The target is the helicase PriA from Planctomycetota, and the sequence used here may be a single domain of it. The binding site spans several strands and the loops around them, mixing hydrophobic side chains with polar and charged groups.

Target sequence: MLARRPFQPVRLTLSSGQSFEIRHPEVAMLTRTSILVGTDLAEDGVPAEFKIISLLHVTSIEPMTSQAA

Starting antibody Fv: VH: EVQLVQSGAEVKKPGESLKISCKGSGYTFTYLLFGWVRQMPGKGLEWMGLILLGYSFTEYSPSFQGQVTISADKSITTAYLQWSSLKASDTAMYYCARSSSGSLNRLASWGQGTLVTVSS VL: DIVMTQTPLSSPVTLGQPASISCRSSQSLLNIFGLNALSWLQQRPGQPPRLLIYEASNRASGVPDRFSGSGAGTDFTLKISRVEAEDVGVYYCMQNLTSPSTFGGGTKVEIK

Folding the sequences together gives this model.
Amino acid sequence: MLARRPFQPVRLTLSSGQSFEIRHPEVAMLTRTSILVGTDLAEDGVPAEFKIISLLHVTSIEPMTSQAA
Amino acid sequence: EVQLVQSGAEVKKPGESLKISCKGSGYTFTYLLFGWVRQMPGKGLEWMGLILLGYSFTEYSPSFQGQVTISADKSITTAYLQWSSLKASDTAMYYCARSSSGSLNRLASWGQGTLVTVSS
Amino acid sequence: DIVMTQTPLSSPVTLGQPASISCRSSQSLLNIFGLNALSWLQQRPGQPPRLLIYEASNRASGVPDRFSGSGAGTDFTLKISRVEAEDVGVYYCMQNLTSPSTFGGGTKVEIK
């Protein structure tokens, strides 16, 4: 029954030219207007901070090519 | 092992205001995502909206936008649901739910519910 | 809003027999991370909802292995391999892909 959970890390590029890597989908959430992303994760996976990224400012979302399956 | 305790049942009249609460306990961390869910008598579940504590971020389901206010007090790990003027159609059970500490999308903890009865 | 349609509305079942609940979404629930943003909740009579399954197929902590979730995209299934008396209640699917989150109409599991 144990199946590996496939997930796809992504890189967001913003209109400012900044980019963010989202490597931990469990602490990210897509809302109607924003992406909520937990950052500065402790060893137990609990984020110390969050970023709230407006979808209006996201110019691209790209899969990251170095993901281990 | 994280518990949510909601405020007690309420009996109100139309036009009255009301603020109900949902207090989290357990280990403290820098954020909590709380959601509010309505269940009208004999009916299914309806998502009302969410709040991310510590970041002043709220989103409402369109059918509840402008009908209720979701707020929070991070210092006591408490989320609130508030009406400025209750209607008889607000009679329902109201649940809060929160994300687990390691997953925003996993609503792992649910409160016991707050029954709100609005009648003349 | 994403519409979630559950079938059947009621599932009477003999103790020890399997039950299967279907949930269909009006659009794909596959998110940008390649995960299906679908949860299953159980509500026993007189109790609050309880998370059973998240991300279509992952059992939440403390959920017996007789519960399993499957499916992808727009079509999802919750199965109970051998229904026990404590499994009586209403089961809801819930999408977490976009705000507002939305629920299916519920499926009542009962013993016949």

Residues are numbered sequentially along each chain, not by an antibody scheme, and binder residues are marked heavy or light. All structures and outcomes are computed rather than measured, so real binding may differ.

## Round 1: heavy Y55A + light S99T

Heavy Tyr55 initially hydrogen-bonds to target Glu49 and the Phe50 backbone and lies against Phe50 and Ile52, while light Ser99 rests on target Thr31. With Y55A + S99T, the predicted grip on the target tightens, and both changes are carried forward.

Heavy Ala55 only grazes target Ile52, but light Thr99 keeps the contact with target Thr31 and adds a hydrogen bond to the Arg32 backbone. Heavy Leu50 and Ser101 also reach target Met29 and Val46, respectively. These additions may outweigh the lost tyrosine contacts, although neither change is tested alone.

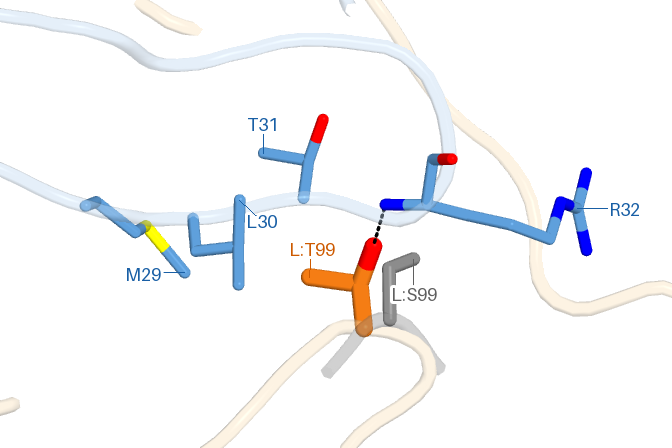
Light S99T is shown with the old side chain in gray, the new one in orange and target Met29 through Arg32 in blue. In every panel, a dashed line is a polar contact in that particular model; some don't hold up in repeat predictions, and the text doesn't count them.

## Round 2: heavy S101G + S103Y

In CDR-H3, heavy Ser101 contacts target Val46, and heavy Ser103 brushes target Glu26. Against the best design so far, the computed binding outcome for S101G + S103Y is a wash, and the pair is not kept.

Heavy Tyr103 lies against target Glu26 and hydrogen-bonds to the Asp44 backbone, whereas heavy Gly101 has no lasting contact. The two effects may cancel.

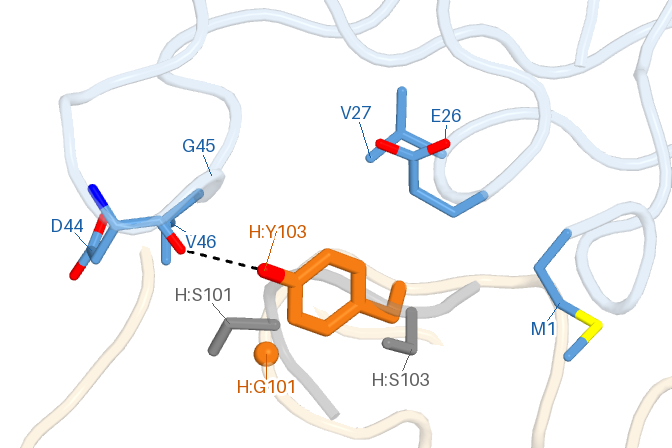
Heavy S101G + S103Y is shown with target residues including Glu26, Asp44 and Val46.

## Round 3: light G34R + L97F

Light Gly34 and Leu97 make only marginal contact, with target Pro6 and Leu30, respectively. If G34R + L97F is made, the binder is expected to bind better, and both changes are kept.

Light Arg34 now rests against target Gln8, while light Phe97 remains at the fringe of target Leu30. The long reach of arginine is a plausible reason, but phenylalanine could also help by supporting the binder's own loops.

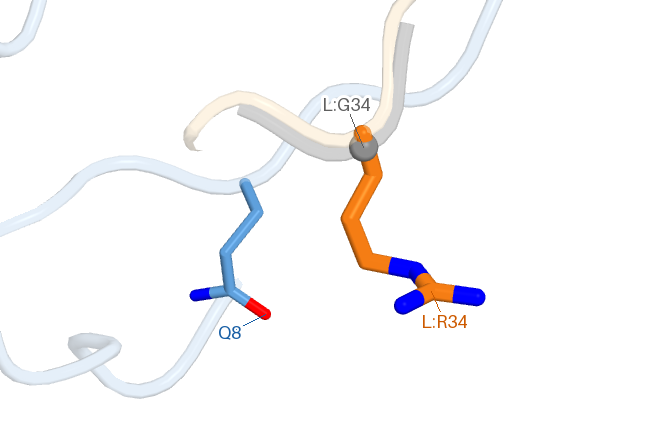
Light G34R is shown with target Gln8.

## Round 4: heavy L50A + light F33L

Heavy Leu50 contacts target Met29. Light Phe33 sits among target Val10, Ile22, Pro25 and Ala28, and its backbone hydrogen-bonds to that of Gln8. The modelled grip of the L50A + F33L variant loosens sharply, and it is discarded.

The prediction yields no reliable arrangement of the complex, so new contacts cannot be assigned. Both changes remove hydrophobic bulk from the interface, a likely cost that this round cannot divide between them.

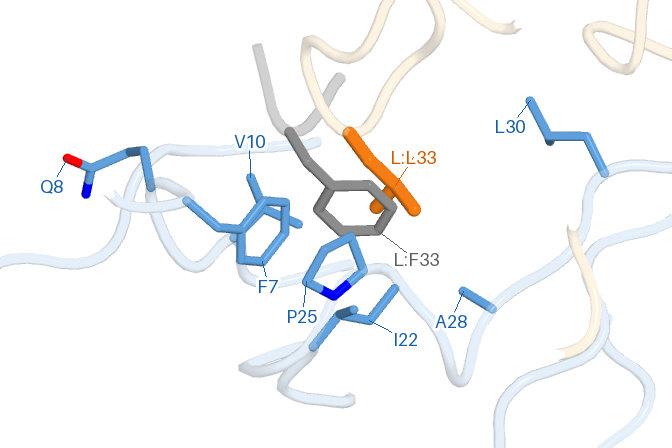
Light F33L is shown with target residues including Gln8, Val10, Ile22, Pro25 and Ala28.

## Round 5: heavy Y31P + light L35R

Heavy Tyr31 lies against target Glu49 and Phe50, and light Leu35 against target Phe7 and Pro25. The predicted binding outcome for Y31P + L35R is a loss, so the best design so far stands.

Heavy Pro31 retains only target Phe50. Light Arg35 keeps target Phe7 and gives up Pro25, instead contacting Arg5 and bonding to its backbone. That bond may be poor compensation for losing an aromatic ring and placing a charge beside a nonpolar patch.

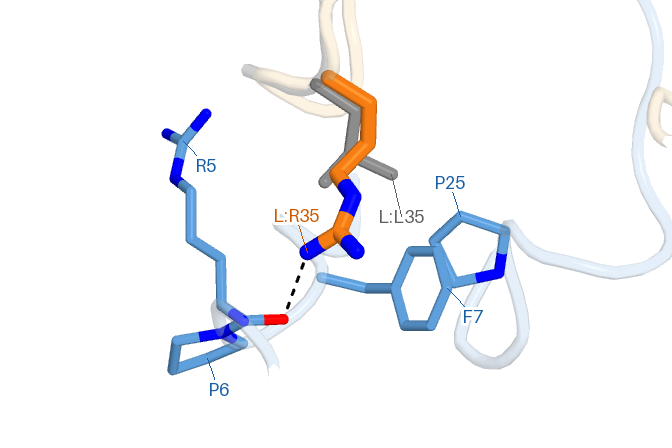
Light L35R is shown with target Arg5, Pro6, Phe7 and Pro25.

## Round 6: light F33L

Light F33L now comes alone, replacing the ring that sits among target Val10, Ile22, Pro25 and Ala28. With this change, the binder is predicted to bind far worse, and phenylalanine stays.

Light Leu33 still reaches target Ile22 and Ala28 but loses Val10, Pro25 and the backbone bond to Gln8. Hydrophobicity alone appears insufficient: the broad ring probably spans this patch and holds the loop where its backbone can pair with the target. This change could by itself account for round 4, leaving the effect of heavy L50A unknown.

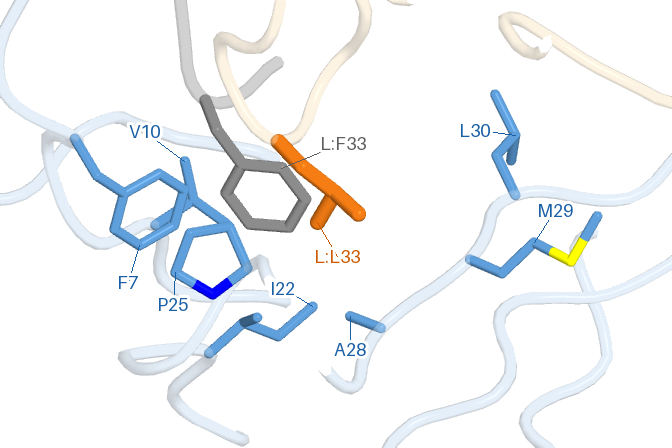
Light F33L is shown with target residues including Phe7, Val10, Ile22, Pro25 and Ala28.

## Round 7: heavy G102T

Heavy Gly102 skims target Glu26, Val27 and the loop from Gly45 to Pro47. The computed grip of the G102T variant tightens, and it becomes the best design so far.

Heavy Thr102 settles against target Gly45 and Val46, although heavy Glu59 loses its bond to the target Thr33 backbone. A small branched side chain probably fills space that glycine leaves empty, and it may also make CDR-H3 less flexible.

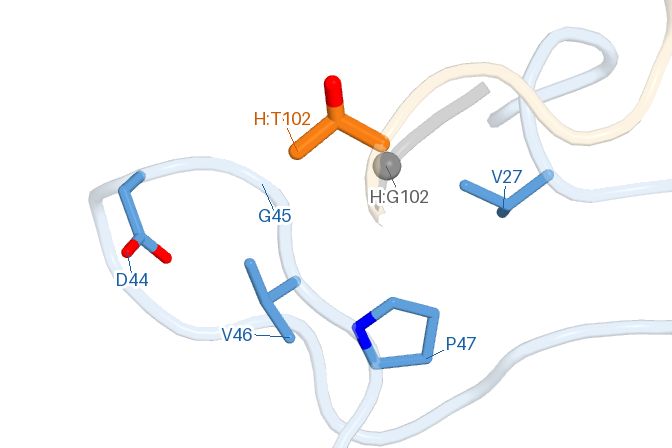
Heavy G102T is shown with target Val27 and Asp44 through Pro47.

## Round 8: heavy N105K + light T98I

Heavy Asn105 contacts target Glu26, and their backbones share a hydrogen bond. Light Thr98 bonds to the target Arg32 backbone. The expected binding outcome for N105K + T98I is a loss, and neither change is kept.

Heavy Lys105 bonds to the target Pro25 backbone instead, and light Ile98 trades its hydrogen bond for packing along target Leu30 to Arg32. Heavy Glu59 also loses its bonds to target Thr31 and Thr33. The extra packing apparently fails to offset the disrupted polar contacts.

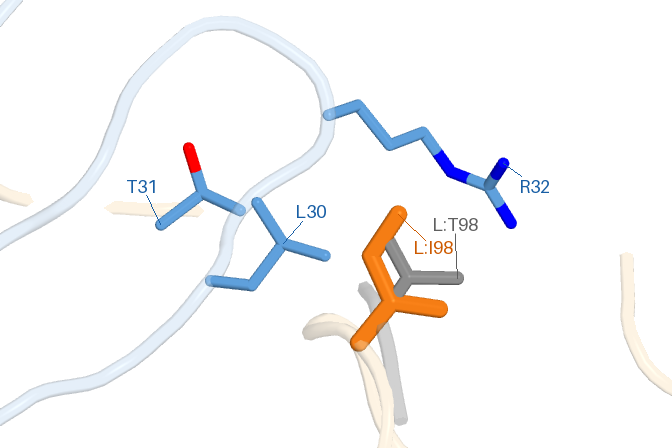
Light T98I is shown with target Leu30, Thr31 and Arg32.

## Round 9: heavy N105I

Heavy N105I puts a branched hydrophobic residue in place of the asparagine paired with target Glu26. If it is made, the binder is predicted to bind worse, so asparagine remains.

Heavy Ile105 contacts target Met29 and no longer bonds to Glu26, while heavy Ser101 and Thr102 both lose target Val46. Although the missing bond joins backbone atoms, the asparagine side chain may favor the loop shape that allows it.

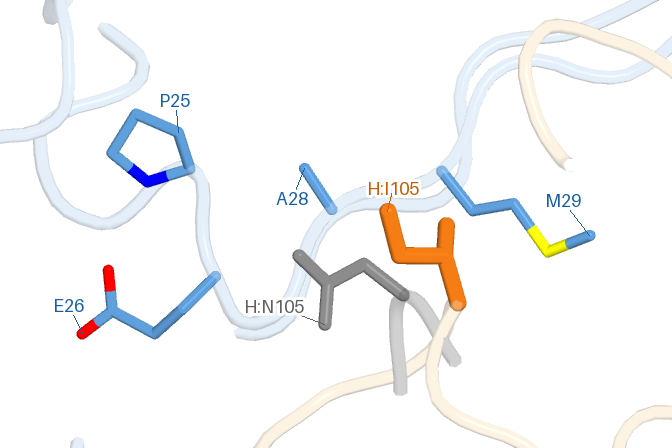
Heavy N105I is shown with target Pro25, Glu26, Ala28 and Met29.

## Round 10: heavy L33D + N105Y

Heavy Leu33 rests on target Met29, and heavy Asn105 pairs with target Glu26. The predicted grip of the L33D + N105Y variant loosens greatly, and it is dropped.

Heavy Asp33 makes no stable contact, and heavy Tyr105 meets target Met29 without bonding to Glu26. A carboxylate is a poor partner for methionine, and the backbone pairing is again absent, so both changes may contribute.

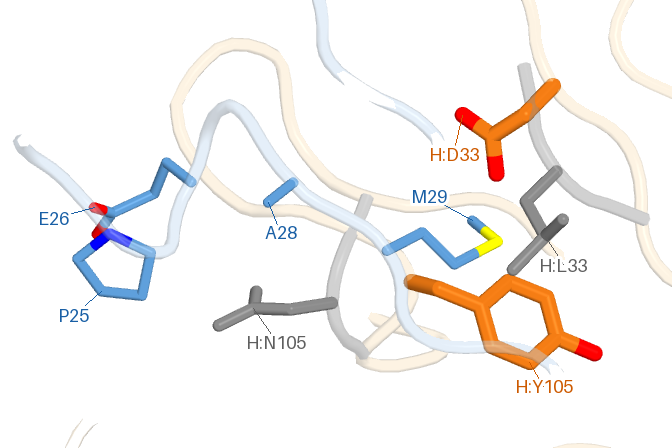
Heavy L33D + N105Y is shown with target Pro25, Glu26, Ala28 and Met29.

## Round 11: heavy S56G + T102I

Heavy Ser56 grazes target Ile52, while heavy Thr102 lies against target Gly45 and Val46. The modelled binding outcome for S56G + T102I is a large loss, and the best design so far is unchanged.

The binder shifts on the target. Heavy Gly56 has no persistent contact, heavy Ile102 moves to target Val27, Ala28 and Val37, and heavy Glu59 loses its bonds to target Thr31 and Thr33. A new salt bridge from heavy Arg106 to target Glu26 does not compensate. The larger, less polar isoleucine may draw CDR-H3 toward a different patch, though glycine could also unsettle CDR-H2.

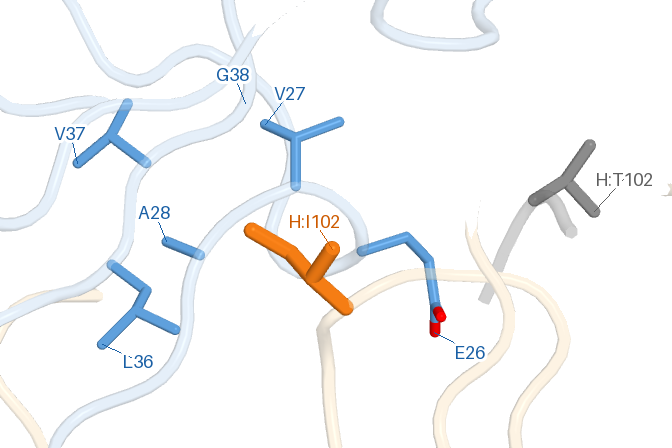
Heavy T102I is shown with the old binder laid onto the new pose and target residues including Val27, Ala28 and Val37.

## Round 12: heavy E59D + light F97Y

Heavy Glu59 hydrogen-bonds to target Thr31 and Thr33 and contacts Arg32, while light Phe97 brushes target Leu30. If E59D + F97Y is made, the binder is expected to bind about equally well, and the pair is not adopted.

The shorter heavy Asp59 only skims those target residues, and light Tyr97 stays peripheral. The contacts do not explain the unchanged outcome, which suggests that the glutamate's hydrogen bonds may be dispensable.

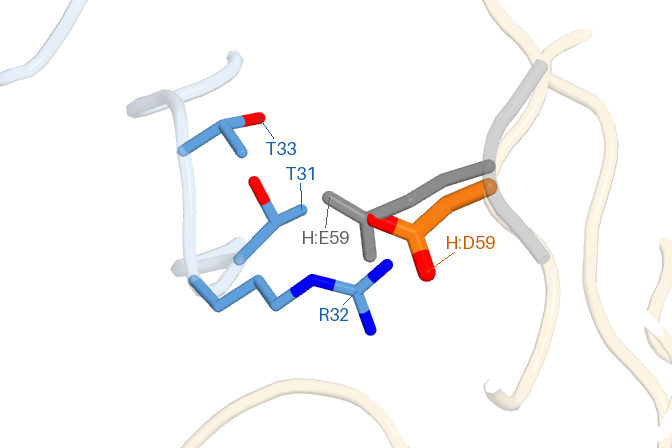
Heavy E59D is shown with target Thr31, Arg32 and Thr33.

## Round 13: heavy T102G + light R34G

These changes restore the starting glycines at heavy Thr102, which contacts target Gly45 and Val46, and light Arg34, which contacts target Gln8. The computed grip loosens, so threonine and arginine are retained.

Both glycines make only glancing contact with the target. This agrees with the benefit of threonine in round 7 but does not establish a separate contribution from arginine.

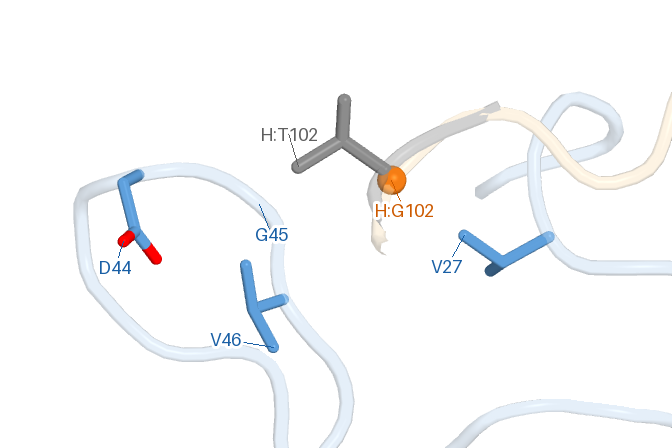
Heavy T102G is shown with target Val27, Asp44, Gly45 and Val46.

## Round 14: heavy E59S + light Y54R

Heavy Glu59 engages the target loop from Thr31 to Thr33, whereas light Tyr54, in the framework, has no consistent target contact. The predicted binding outcome for E59S + Y54R is a large loss, and the variant is set aside.

Neither new residue holds a contact. Heavy Phe57 also loses target Ser34 and Ile52, and the heavy Tyr60 backbone loses its bond to target Arg32. Since aspartate is tolerated in round 12, a negative charge near target Arg32 may matter more than particular hydrogen bonds. Alternatively, light Arg54 may disturb the binder indirectly.

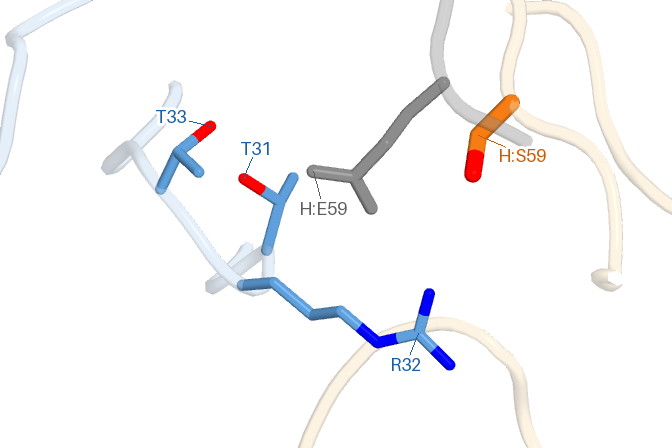
Heavy E59S is shown with target Thr31, Arg32 and Thr33.

## Round 15: heavy Y31W + L52W

Heavy Tyr31 and Leu52 both lie against target Phe50, and the tyrosine also meets target Glu49. With Y31W + L52W, the binder is expected to bind far worse, and neither change is kept.

Heavy Trp31 moves to target Val27 and Pro47, while heavy Trp52 contacts target Leu36 and Phe50. In CDR-H3, heavy Ser101 loses target Val46, heavy Leu104 loses target Phe50, and heavy Asn105 loses its backbone bond to target Glu26. Two bulky indoles probably crowd this region and displace the neighboring loop.

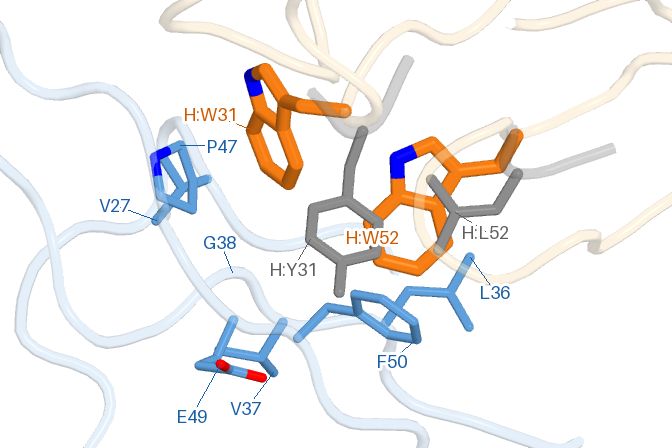
Heavy Y31W + L52W is shown with target residues including Val27, Leu36, Pro47, Glu49 and Phe50.

## Round 16: light N58K

Light Asn58, in CDR-L2, lightly brushes target Ala3 and Arg5. The predicted grip of the N58K variant neither tightens nor loosens appreciably, and the change is not kept.

Light Lys58 merely grazes target Pro6. The position is probably too peripheral for either polar side chain to matter much.

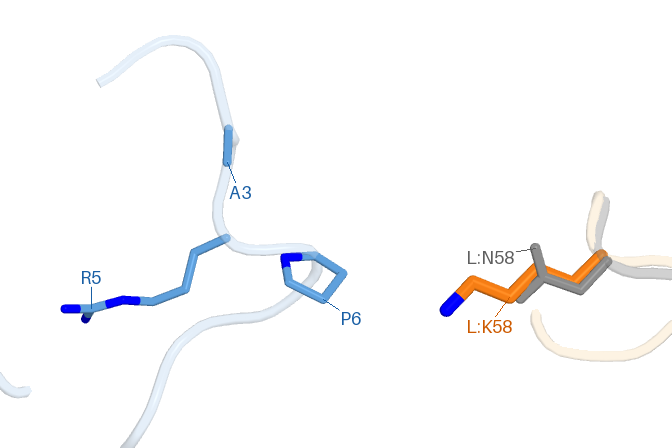
Light N58K is shown with target Ala3, Arg5 and Pro6.

## The resulting design

The best design overall comes from round 7 and carries heavy Y55A + G102T and light G34R + L97F + S99T. It is predicted to bind far better than the starting design, with moderate confidence in the modelled interface.

Final sequence: VH: EVQLVQSGAEVKKPGESLKISCKGSGYTFTYLLFGWVRQMPGKGLEWMGLILLGASFTEYSPSFQGQVTISADKSITTAYLQWSSLKASDTAMYYCARSSSTSLNRLASWGQGTLVTVSS VL: DIVMTQTPLSSPVTLGQPASISCRSSQSLLNIFRLNALSWLQQRPGQPPRLLIYEASNRASGVPDRFSGSGAGTDFTLKISRVEAEDVGVYYCMQNFTTPSTFGGGTKVEIK

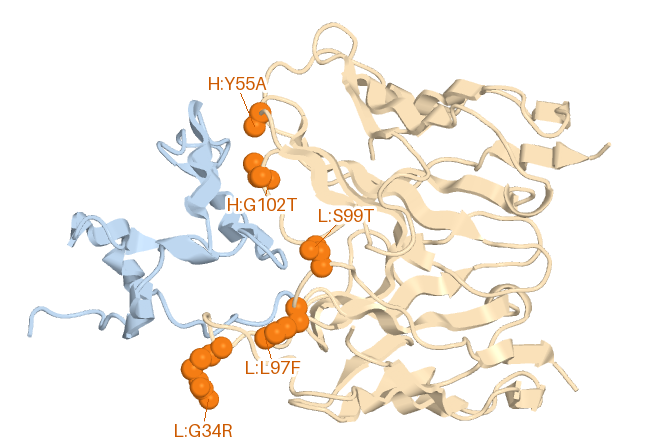
The whole final complex is shown with the target in pale blue, the binder in pale orange and the side chains that differ from the start as orange spheres.

## What the predictions favor

On the light chain, the predictions most clearly favor Phe33, whose ring spans target Val10, Ile22, Pro25 and Ala28. Nonpolar light Leu35 appears to suit target Phe7 and Pro25, and light Thr98 and Thr99 offer hydroxyls to the target Arg32 backbone. Support for these last three residues, and for light Arg34 and Phe97, comes only from paired changes.

On the heavy chain, they favor a compact Thr102 against target Gly45 and Val46, and Asn105, which joins heavy Leu104 in backbone pairing with target Glu26. Aromatic and aliphatic residues supply much of the remaining interface: heavy Tyr31, Leu52 and Leu104 surround target Phe50, heavy Leu33 covers target Met29, and heavy Phe57 meets target Leu36 and Ile52. An acidic residue at heavy position 59 may suit target Arg32, while heavy position 55 can be as small as alanine.

The predictions argue against shrinking light Phe33 to leucine or replacing heavy Asn105 with a bulkier residue. More tentatively, they disfavor charges against the hydrophobic patches, isoleucine at heavy position 102 and paired tryptophans near target Phe50.